# Editing a nanobody against a Persicobacter ACT domain-containing protein

The target, an ACT domain-containing protein from Persicobacter: MEKQFWITLFTDEGDNTLKSITDTFLSQEINIQQMSAKESLIPSLMQYDILVNLNPSAIKALQKGLSKLNTVHKALSYEPKEKSSSNTREKIKVALKAVVRKKQMIPMLSAS

The starting nanobody, numbered sequentially along its chain: QVQLVESGGGLVQAGGSLRLSCAASGSNSRFDNVGWYRQAPGKQRDFLAVILFDGTTAYADSVKGRFTISRDNAKNTAYLQMNSLKVEDTAVYYCAAEIEGSIDSFYWGQGTQVTVSS

Folding the sequences together gives this model.
């Protein structure tokens, strides 16, 4: 029995990222019901929110596959009723914080 | 409607300091994340710093060690402390913020001029 799931991705900007995401869904014959993309305050960081129907046994495999894409820094999945929950909001904030900390570690070599 | 208002800009001598403020007006919406940017005439807008809701910060390399972003959640205000200013820091400075619960990416302020003289 298929169920609805939300997937949140924190990614690099660019057409390659969008292409990689949609290719993943197409190759697994997964229909995207809704998709939104928004810029963040952090340079070159995007947030995607994607609504899909899947068998519950398949969502973790999809999430794992998306997280392996070169331009995807973090992937989360949750059910629609969880999307506005405080627990889900905290998971999203923790994920964003981890991405910000990773990006901050790279520039130290070029300081003048 | 949320509007962001920058303040604290002005004229300062090289080596000096300024503290910019960014406050939300209109609605009672709280900041989630706040960033500072600047734009000199004829140039693209540069990222300077961001502060997340939990206080986590990140800085552009060009200002690391000289600029400090901070926030006061009780006042719903963010600050940019700018030390050791250089003529090259002359620009219009903008804040941008994500507002808790908003469907927009983020809101921009109108900007405040900072001019650093030699």
């Amino acid at each position: 029995m298929e169920k609805q799931f939300w997937i949140t991705l924190f990614t690099d900007e660019g057409d390659n990222t969008l292409k990689s995401i949609t290719d993943t869904f197409l190759s697994q014959e997964i229909n995207i019901q809704q998709m939104s993309a928004k810029e963040s305050l952090i340079p070159s960081l995007m947030q995607y929110d994607i609504l899909v129907n899947l068998n519950p046994s398949a969502i973790k495999a999809l999430q794992k596959g998306l997280s392996k894409l070169n331009t995807v820094h973090k992937a989360l999945s949750y059910e629609p009723k969880e999307k506005s929950s405080s627990n889900t909001r905290e998971k999203i904030k923790v994920a964003l914080k981890a991405v910000v900390r990773k990006k901050q570690m790279i520039p130290m070599l070029s300081a003048s | 409607q949320v509007q962001l208002v920058e303040s604290g800009g002005g004229l300062v001598q090289a080596g000096g300091s300024l503290r910019l403020s960014c406050a939300a007006s209109g609605s009672n919406s709280r900041f989630d994340n706040v960033g500072w940017y600047r734009q000199a005439p004829g140039k693209q807008r540069d990222f300077l710093a961001v502060i997340l809701f939990d206080g986590t910060t990140a800085y552009a390399d060009s200002v690391k060690g000289r600029f400090t972003i901070s926030r006061d959640n009780a006042k719903n205000t963010a600050y940019l402390q700018m030390n050791s200013l250089k003529v090259e820091d002359t620009a219009v400075y903008y804040c941008a913020a994500e507002i808790e619960g908003s469907i927009d990416s983020f809101y921009w302020g109108q900007g405040t001029q900072v001019t650093v003289s030699s």

All structures and changes in binding described here are computed predictions, not measurements.

## Round 1: Ile103Phe and Phe106Pro

What happens when the binder's CDR3 gains one ring and loses another? Against the reference, the best design so far, predicted binding is unchanged. Phe103 reaches target Lys83, whereas isoleucine had no steady partner. Pro106 only grazes target Leu41, where phenylalanine covered Glu39, Ser40 and Leu41. Gain and loss may cancel, and the starting design stays.

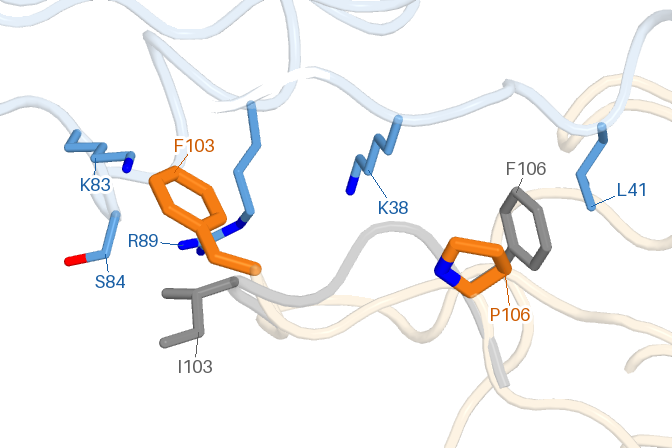
Ile103Phe and Phe106Pro near target Lys38, Leu41 and Lys83, with the old binder overlaid on the new pose, old side chains gray, new ones orange and target residues blue. These views use one predicted model apiece and draw its polar contacts as dashes; the text counts only contacts that most of the models share.

## Round 2: Gly101Asp and Phe106Pro

How does the same proline fare beside a new CDR3 charge? The pair is predicted to be harmless, but no better, and is dropped. Asp101 forms a salt bridge with target Arg89, which glycine could not. Position 106 again gives up packing, and binder Val50 loses target Leu41, perhaps offsetting the bridge.

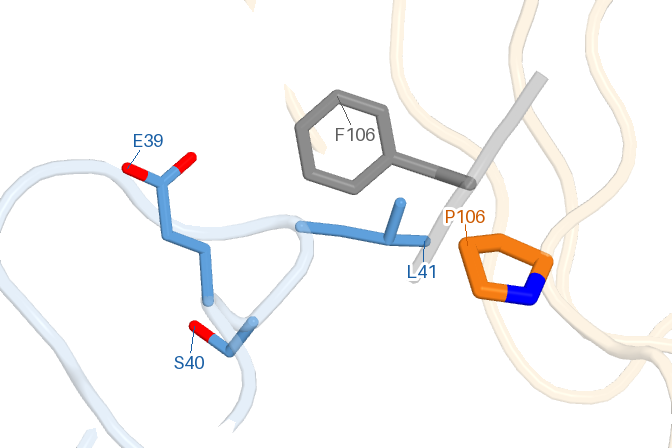
Phe106Pro beside target Glu39, Ser40 and Leu41.

## Round 3: Glu98Asp

Does shortening a CDR3 acid matter? Predicted binding holds level, so the reference stands. Either acid rests against target Leu41, although the pose shifts and binder Val50 loses that leucine.

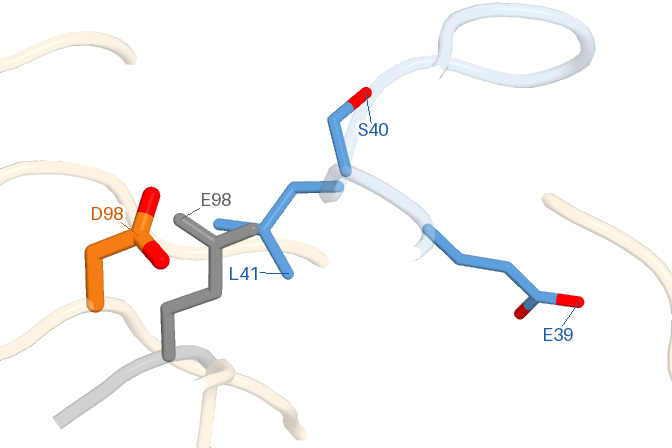
Glu98Asp beside target Glu39, Ser40 and Leu41.

## Round 4: Ala58Leu

What does a larger hydrophobic side chain do in CDR2? It comes out ahead in the prediction and becomes the reference. Alanine touched only target Gln104, while leucine also reaches Lys103 and Met108. It probably buries more nonpolar surface, since both methionine and the stem of lysine suit a hydrocarbon neighbor.

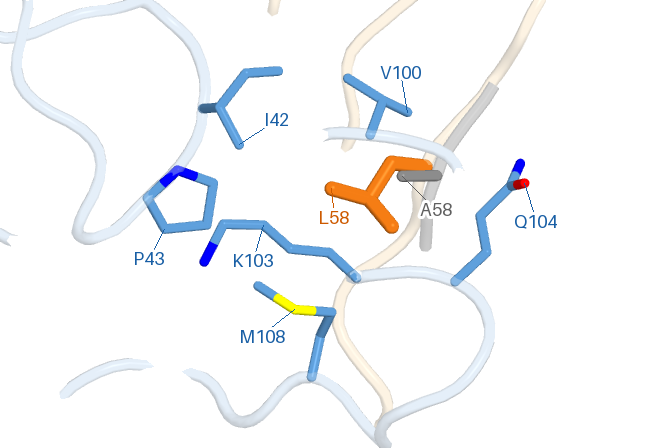
Ala58Leu among target Pro43, Lys103, Gln104 and Met108.

## Round 5: Ser105Thr

Will an extra methyl group in CDR3 register? The predicted effect is neutral, and serine stays. Both residues merely brush target Lys38, so the methyl seems to have little to work with.

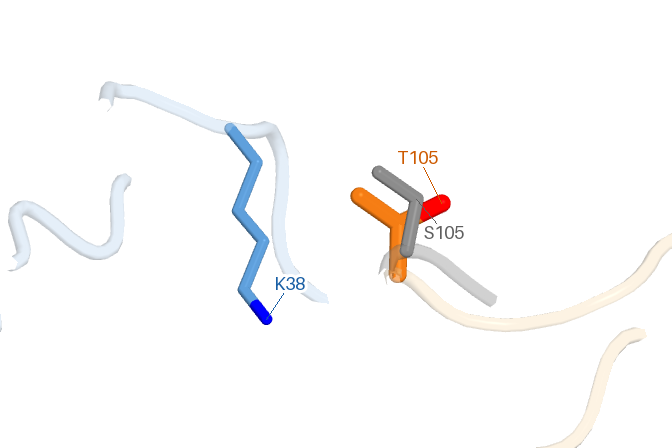
Ser105Thr near target Lys38.

## Round 6: Asp32Leu, Glu98Asp and Ile103Phe

What if a CDR1 acid becomes leucine alongside two familiar edits? Predicted binding is improved, and all three carry forward. Leu32 keeps the packing on target Lys93 but surrenders the salt bridge, and binder Glu100 now pairs with that lysine. Asp98 still lies against target Leu41. Phe103 retains isoleucine's contact with target Lys83, adds Ser84 and hydrogen-bonds through its backbone to Lys38. Extra packing with the charge still paired is a plausible explanation, but no single edit can take the credit.

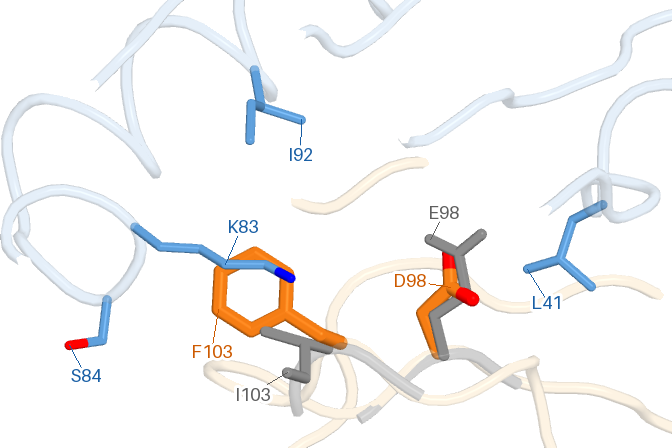
Ile103Phe and Glu98Asp with target Leu41, Lys83, Ser84 and Ile92.

## Round 7: Thr57Ser

Does this CDR2 threonine need its methyl? Removing it is predicted to be harmless, without any gain, so the reference stands. The hydrogen bond to target Gln104 comes from the binder's backbone, which either residue supplies.

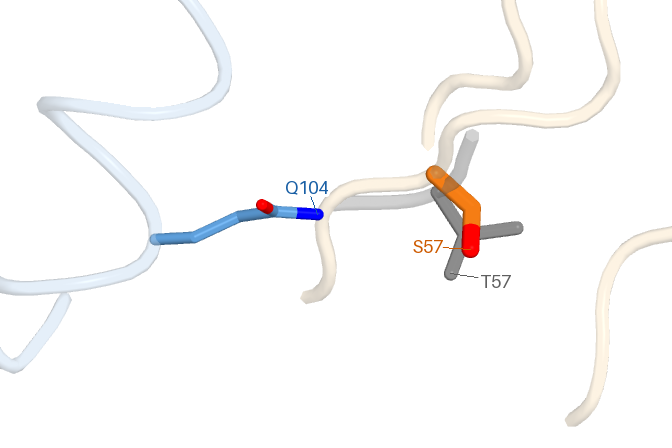
Thr57Ser beside target Gln104.

## Round 8: Gly35Val and Ala96Phe

What does added bulk in CDR1 and CDR3 bring? The design is far less likely to bind, by the model, and is discarded. Both small residues sat just within reach of target Leu41. Their replacements yield no reliable pose, so crowding at the leucine or within the nanobody is only a guess.

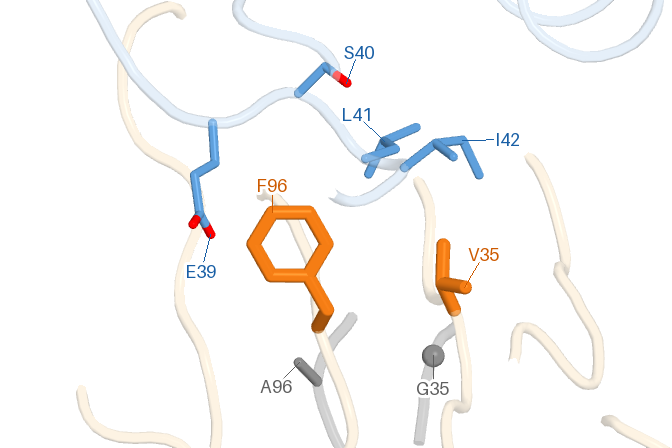
Ala96Phe and Gly35Val with target Glu39, Ser40, Leu41 and Ile42.

## Round 9: Phe53Trp

How about a larger ring in CDR2? Predicted binding is unchanged, and phenylalanine stays. Tryptophan keeps the contact with target Lys93 and extends to Lys97, but this extra contact brings no evident benefit.

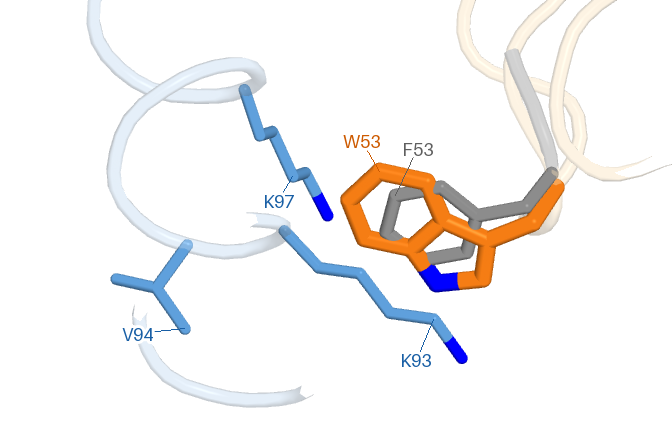
Phe53Trp beside target Lys93, Val94 and Lys97.

## Round 10: Asn33Ile

What follows when a polar CDR1 residue turns hydrophobic? The predicted effect is positive, giving a new reference. Asparagine skimmed target Leu41 and Leu96, whereas isoleucine sits against both and Ile42 too. A nonpolar side chain likely suits this greasy patch better than an amide, which needs hydrogen-bond partners.

Nearby, binder Leu32, Leu58 and Ala96 gain target Leu96, Pro43 and Leu41, respectively. Binder Val50 lets go of target Ile42, and Asp98 of target Leu41.

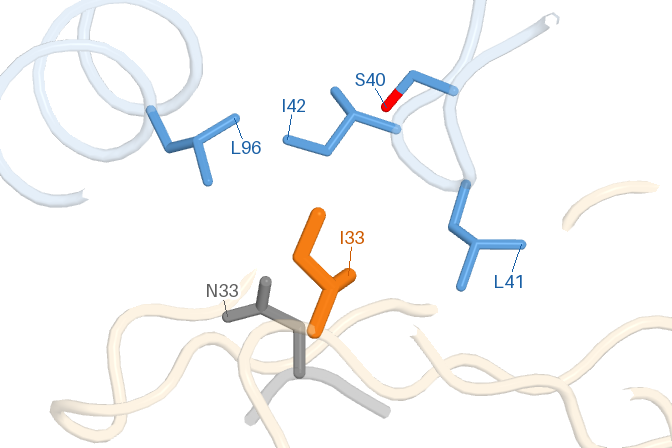
Asn33Ile among target Ser40, Leu41, Ile42 and Leu96.

## Round 11: Leu32Lys, Thr56Ala, Phe103Val and Asp104Leu

What comes of editing all three loops together? The design falls far behind in the prediction and is dropped. Lys32 loses leucine's hold on target Lys93 and Leu96. Ala56 gives up target Val100 and just brushes Lys97. Val103 loses the packing on target Lys83 and Ile92 and the backbone bond to Lys38. Leu104 removes an acid that sat near target Asp49, but only grazes Lys38.

Binder Ile33, Leu58 and Ala96 also shed contacts. Widespread loss of packing is the likely cause, though the blame cannot be divided.

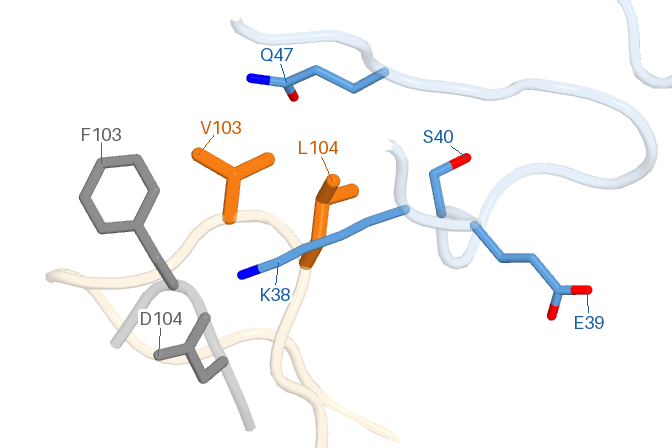
Phe103Val and Asp104Leu near target Lys38, Ser40 and Gln47, with the old binder overlaid on the new pose.

## Round 12: Phe53Arg and Asp104Leu

And if Leu104 comes with a CDR2 arginine? Predicted binding is sharply reduced, so neither is kept. Arg53 replaces a ring resting on target Lys93 with a like charge, which probably repels it. Leu104 removes the charge conflict with target Asp49 and makes a backbone bond to Lys38, while binder Tyr37 gains packing on target Leu41. Still, the leucine appears in two steep declines and cannot be cleared.

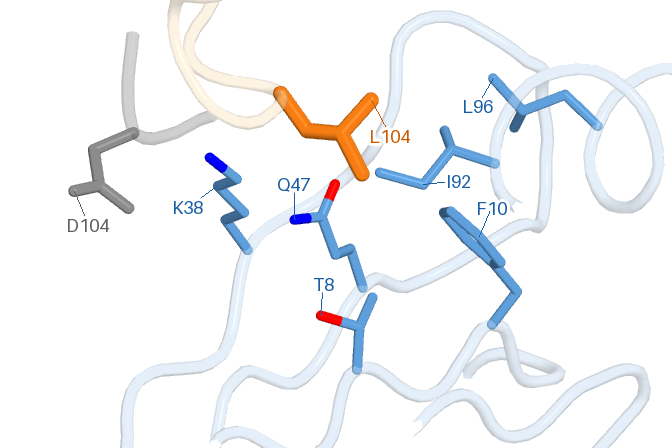
Asp104Leu near target Phe10, Lys38 and Gln47, with the old binder overlaid on the new pose.

## Round 13: Thr57Ser, Gly101Asp, Asp104Gly and Phe106Pro

How does glycine at 104 fare with three returning edits? The set comes out ahead in the prediction and becomes the reference. Gly104 ends the like-charge encounter with target Asp49 and bonds through its backbone to Lys38. Ser57 keeps its bond to target Gln104, and position 101 has no steady partner before or after. Pro106 retains target Leu41 but gives up Lys38, Glu39 and Ser40. Binder Tyr37 and Leu52 gain packing on target Leu41 and Leu96, respectively.

The returning edits were neutral in earlier designs, which points toward glycine without isolating it. Leucine could also remove the charge and make the bond, so small size or flexibility may matter.

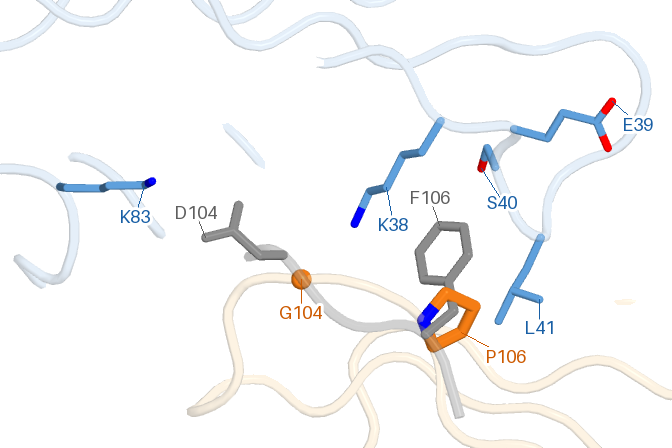
Phe106Pro and Asp104Gly with target Lys38, Glu39, Ser40 and Leu41.

## Round 14: Phe53Tyr and Asp98Tyr

What do tyrosines in CDR2 and CDR3 offer? The pair is predicted to be harmful and is set aside. Tyr53 keeps the packing on target Lys93 and adds a hydrogen bond to its backbone. Tyr98 leans on target Leu41, where aspartate only grazed Leu41 and Lys38. These contacts do not explain the decline, though losing an acid near a lysine might contribute.

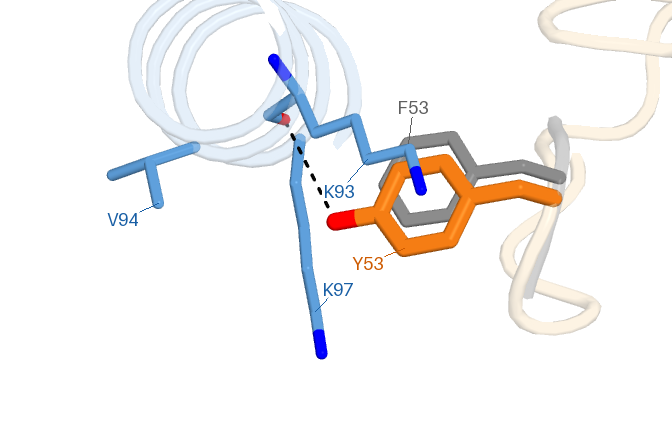
Phe53Tyr beside target Lys93, Val94 and Lys97.

## Round 15: Ile33Val and Tyr59Ala

Does trimming side chains in CDR1 and CDR2 matter? The predicted effect is strongly negative, and the reference stays. In a different pose, Val33 touches target Phe10 and Leu41, having lost Ile42 and Leu96. Ala59 loses tyrosine's light touch on target Met108. Valine may underfill the patch, or tyrosine may support the binder's own loop.

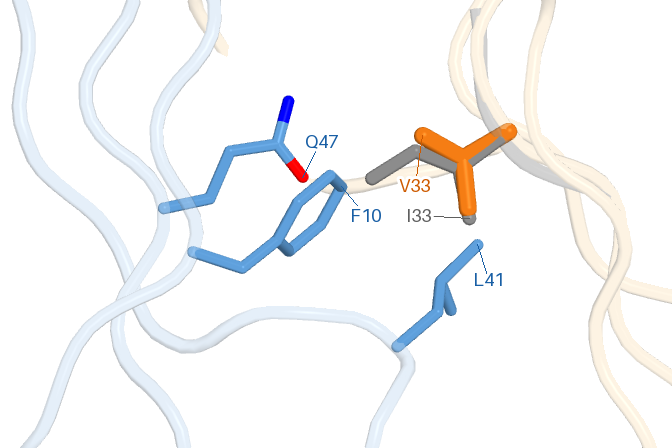
Ile33Val near target Phe10, Leu41 and Gln47, with the old binder overlaid on the new pose.

## Round 16: Ser29Glu and Ser105Pro

What about replacing serines in CDR1 and CDR3? This design is more likely to bind, by the model, and becomes the reference. Direct contacts do not say why: position 29 still has no steady partner, and position 105 still just brushes target Lys38.

Elsewhere, binder Asp98 packs against target Leu41 and binder Asp101 hydrogen-bonds to target Ser84. However, binder Glu100 loses packing on target Lys93, and binder Arg30 nears the like-charged target Arg89. Proline may steady CDR3, and glutamate may complement the positive surface.

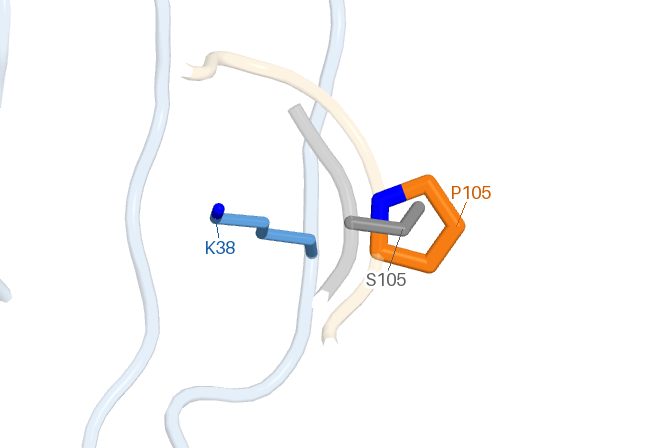
Ser105Pro near target Lys38.

## Round 17: Ala96Val and Asp98Ile

What happens with two branched hydrophobic residues in CDR3? Predicted binding is reduced, and both are dropped. Val96 touches target Leu41 as alanine did. Ile98 contacts target Ser40 and Leu41 but forfeits aspartate's salt bridge to Lys38.

Binder Ile33 and Tyr37 lose their packing on target Leu41, suggesting crowding. These losses apparently outweigh the gains, which include a salt bridge from binder Glu29 to target Arg89 and relief of the Arg30 charge conflict.

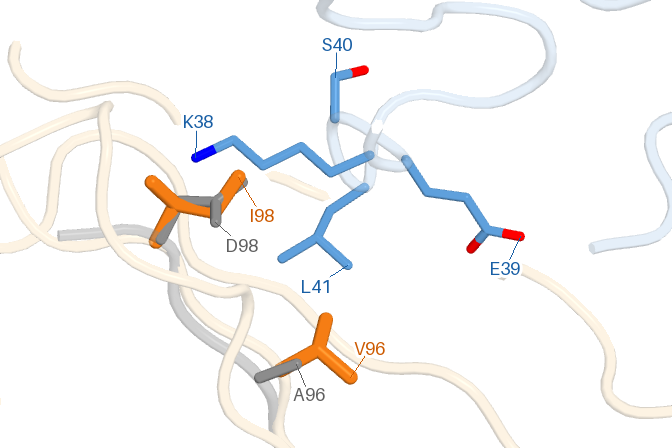
Asp98Ile and Ala96Val with target Lys38, Glu39, Ser40 and Leu41.

## What the predictions favor

The best design comes from round 16 and carries the edits of rounds 4, 6, 10, 13 and 16. It comes out far ahead of the start in the prediction, with a confidently modelled interface.

Its sequence: QVQLVESGGGLVQAGGSLRLSCAASGSNERFLIVGWYRQAPGKQRDFLAVILFDGTSLYADSVKGRFTISRDNAKNTAYLQMNSLKVEDTAVYYCAADIEDSFGPPYWGQGTQVTVSS

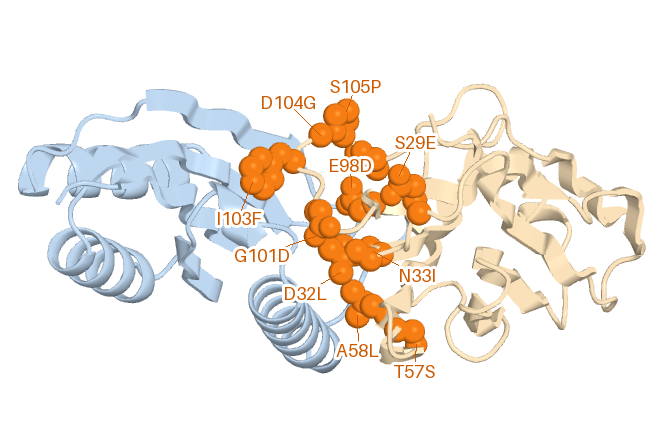
The whole final complex, with the target pale blue, the binder pale orange and side chains that differ from the start as orange spheres.

Above all, the predictions favor well-fitted hydrophobic packing. Binder Ile33 spans target Leu41, Ile42 and Leu96, while binder Leu58 meets target Pro43, Lys103, Gln104 and Met108. These are the two gains traced to single edits. Binder Tyr37, Val50, Leu32 and Leu52 extend this packing, and Phe103 lies against target Trp6, Asp49 and Lys83.

Around that core, the modelled complex pairs acids with the target's positive charges: binder Asp54 with Lys97, Asp98 with Lys38, Glu100 with Arg89 and Lys93, and Asp101 with Arg89. The binder's backbone bonds to target Gln104 from position 57, and to target Lys38 from 102 and 104.

The predictions favor keeping binder positions 35, 96 and 104 small, 53 aromatic and 98 acidic. They argue against positive charge at 32 or 53, facing target Lys93, and against trimming Ile33, Tyr59 or Phe103. These cautions rest on combined edits, so each is less certain than the case for isoleucine at 33 and leucine at 58.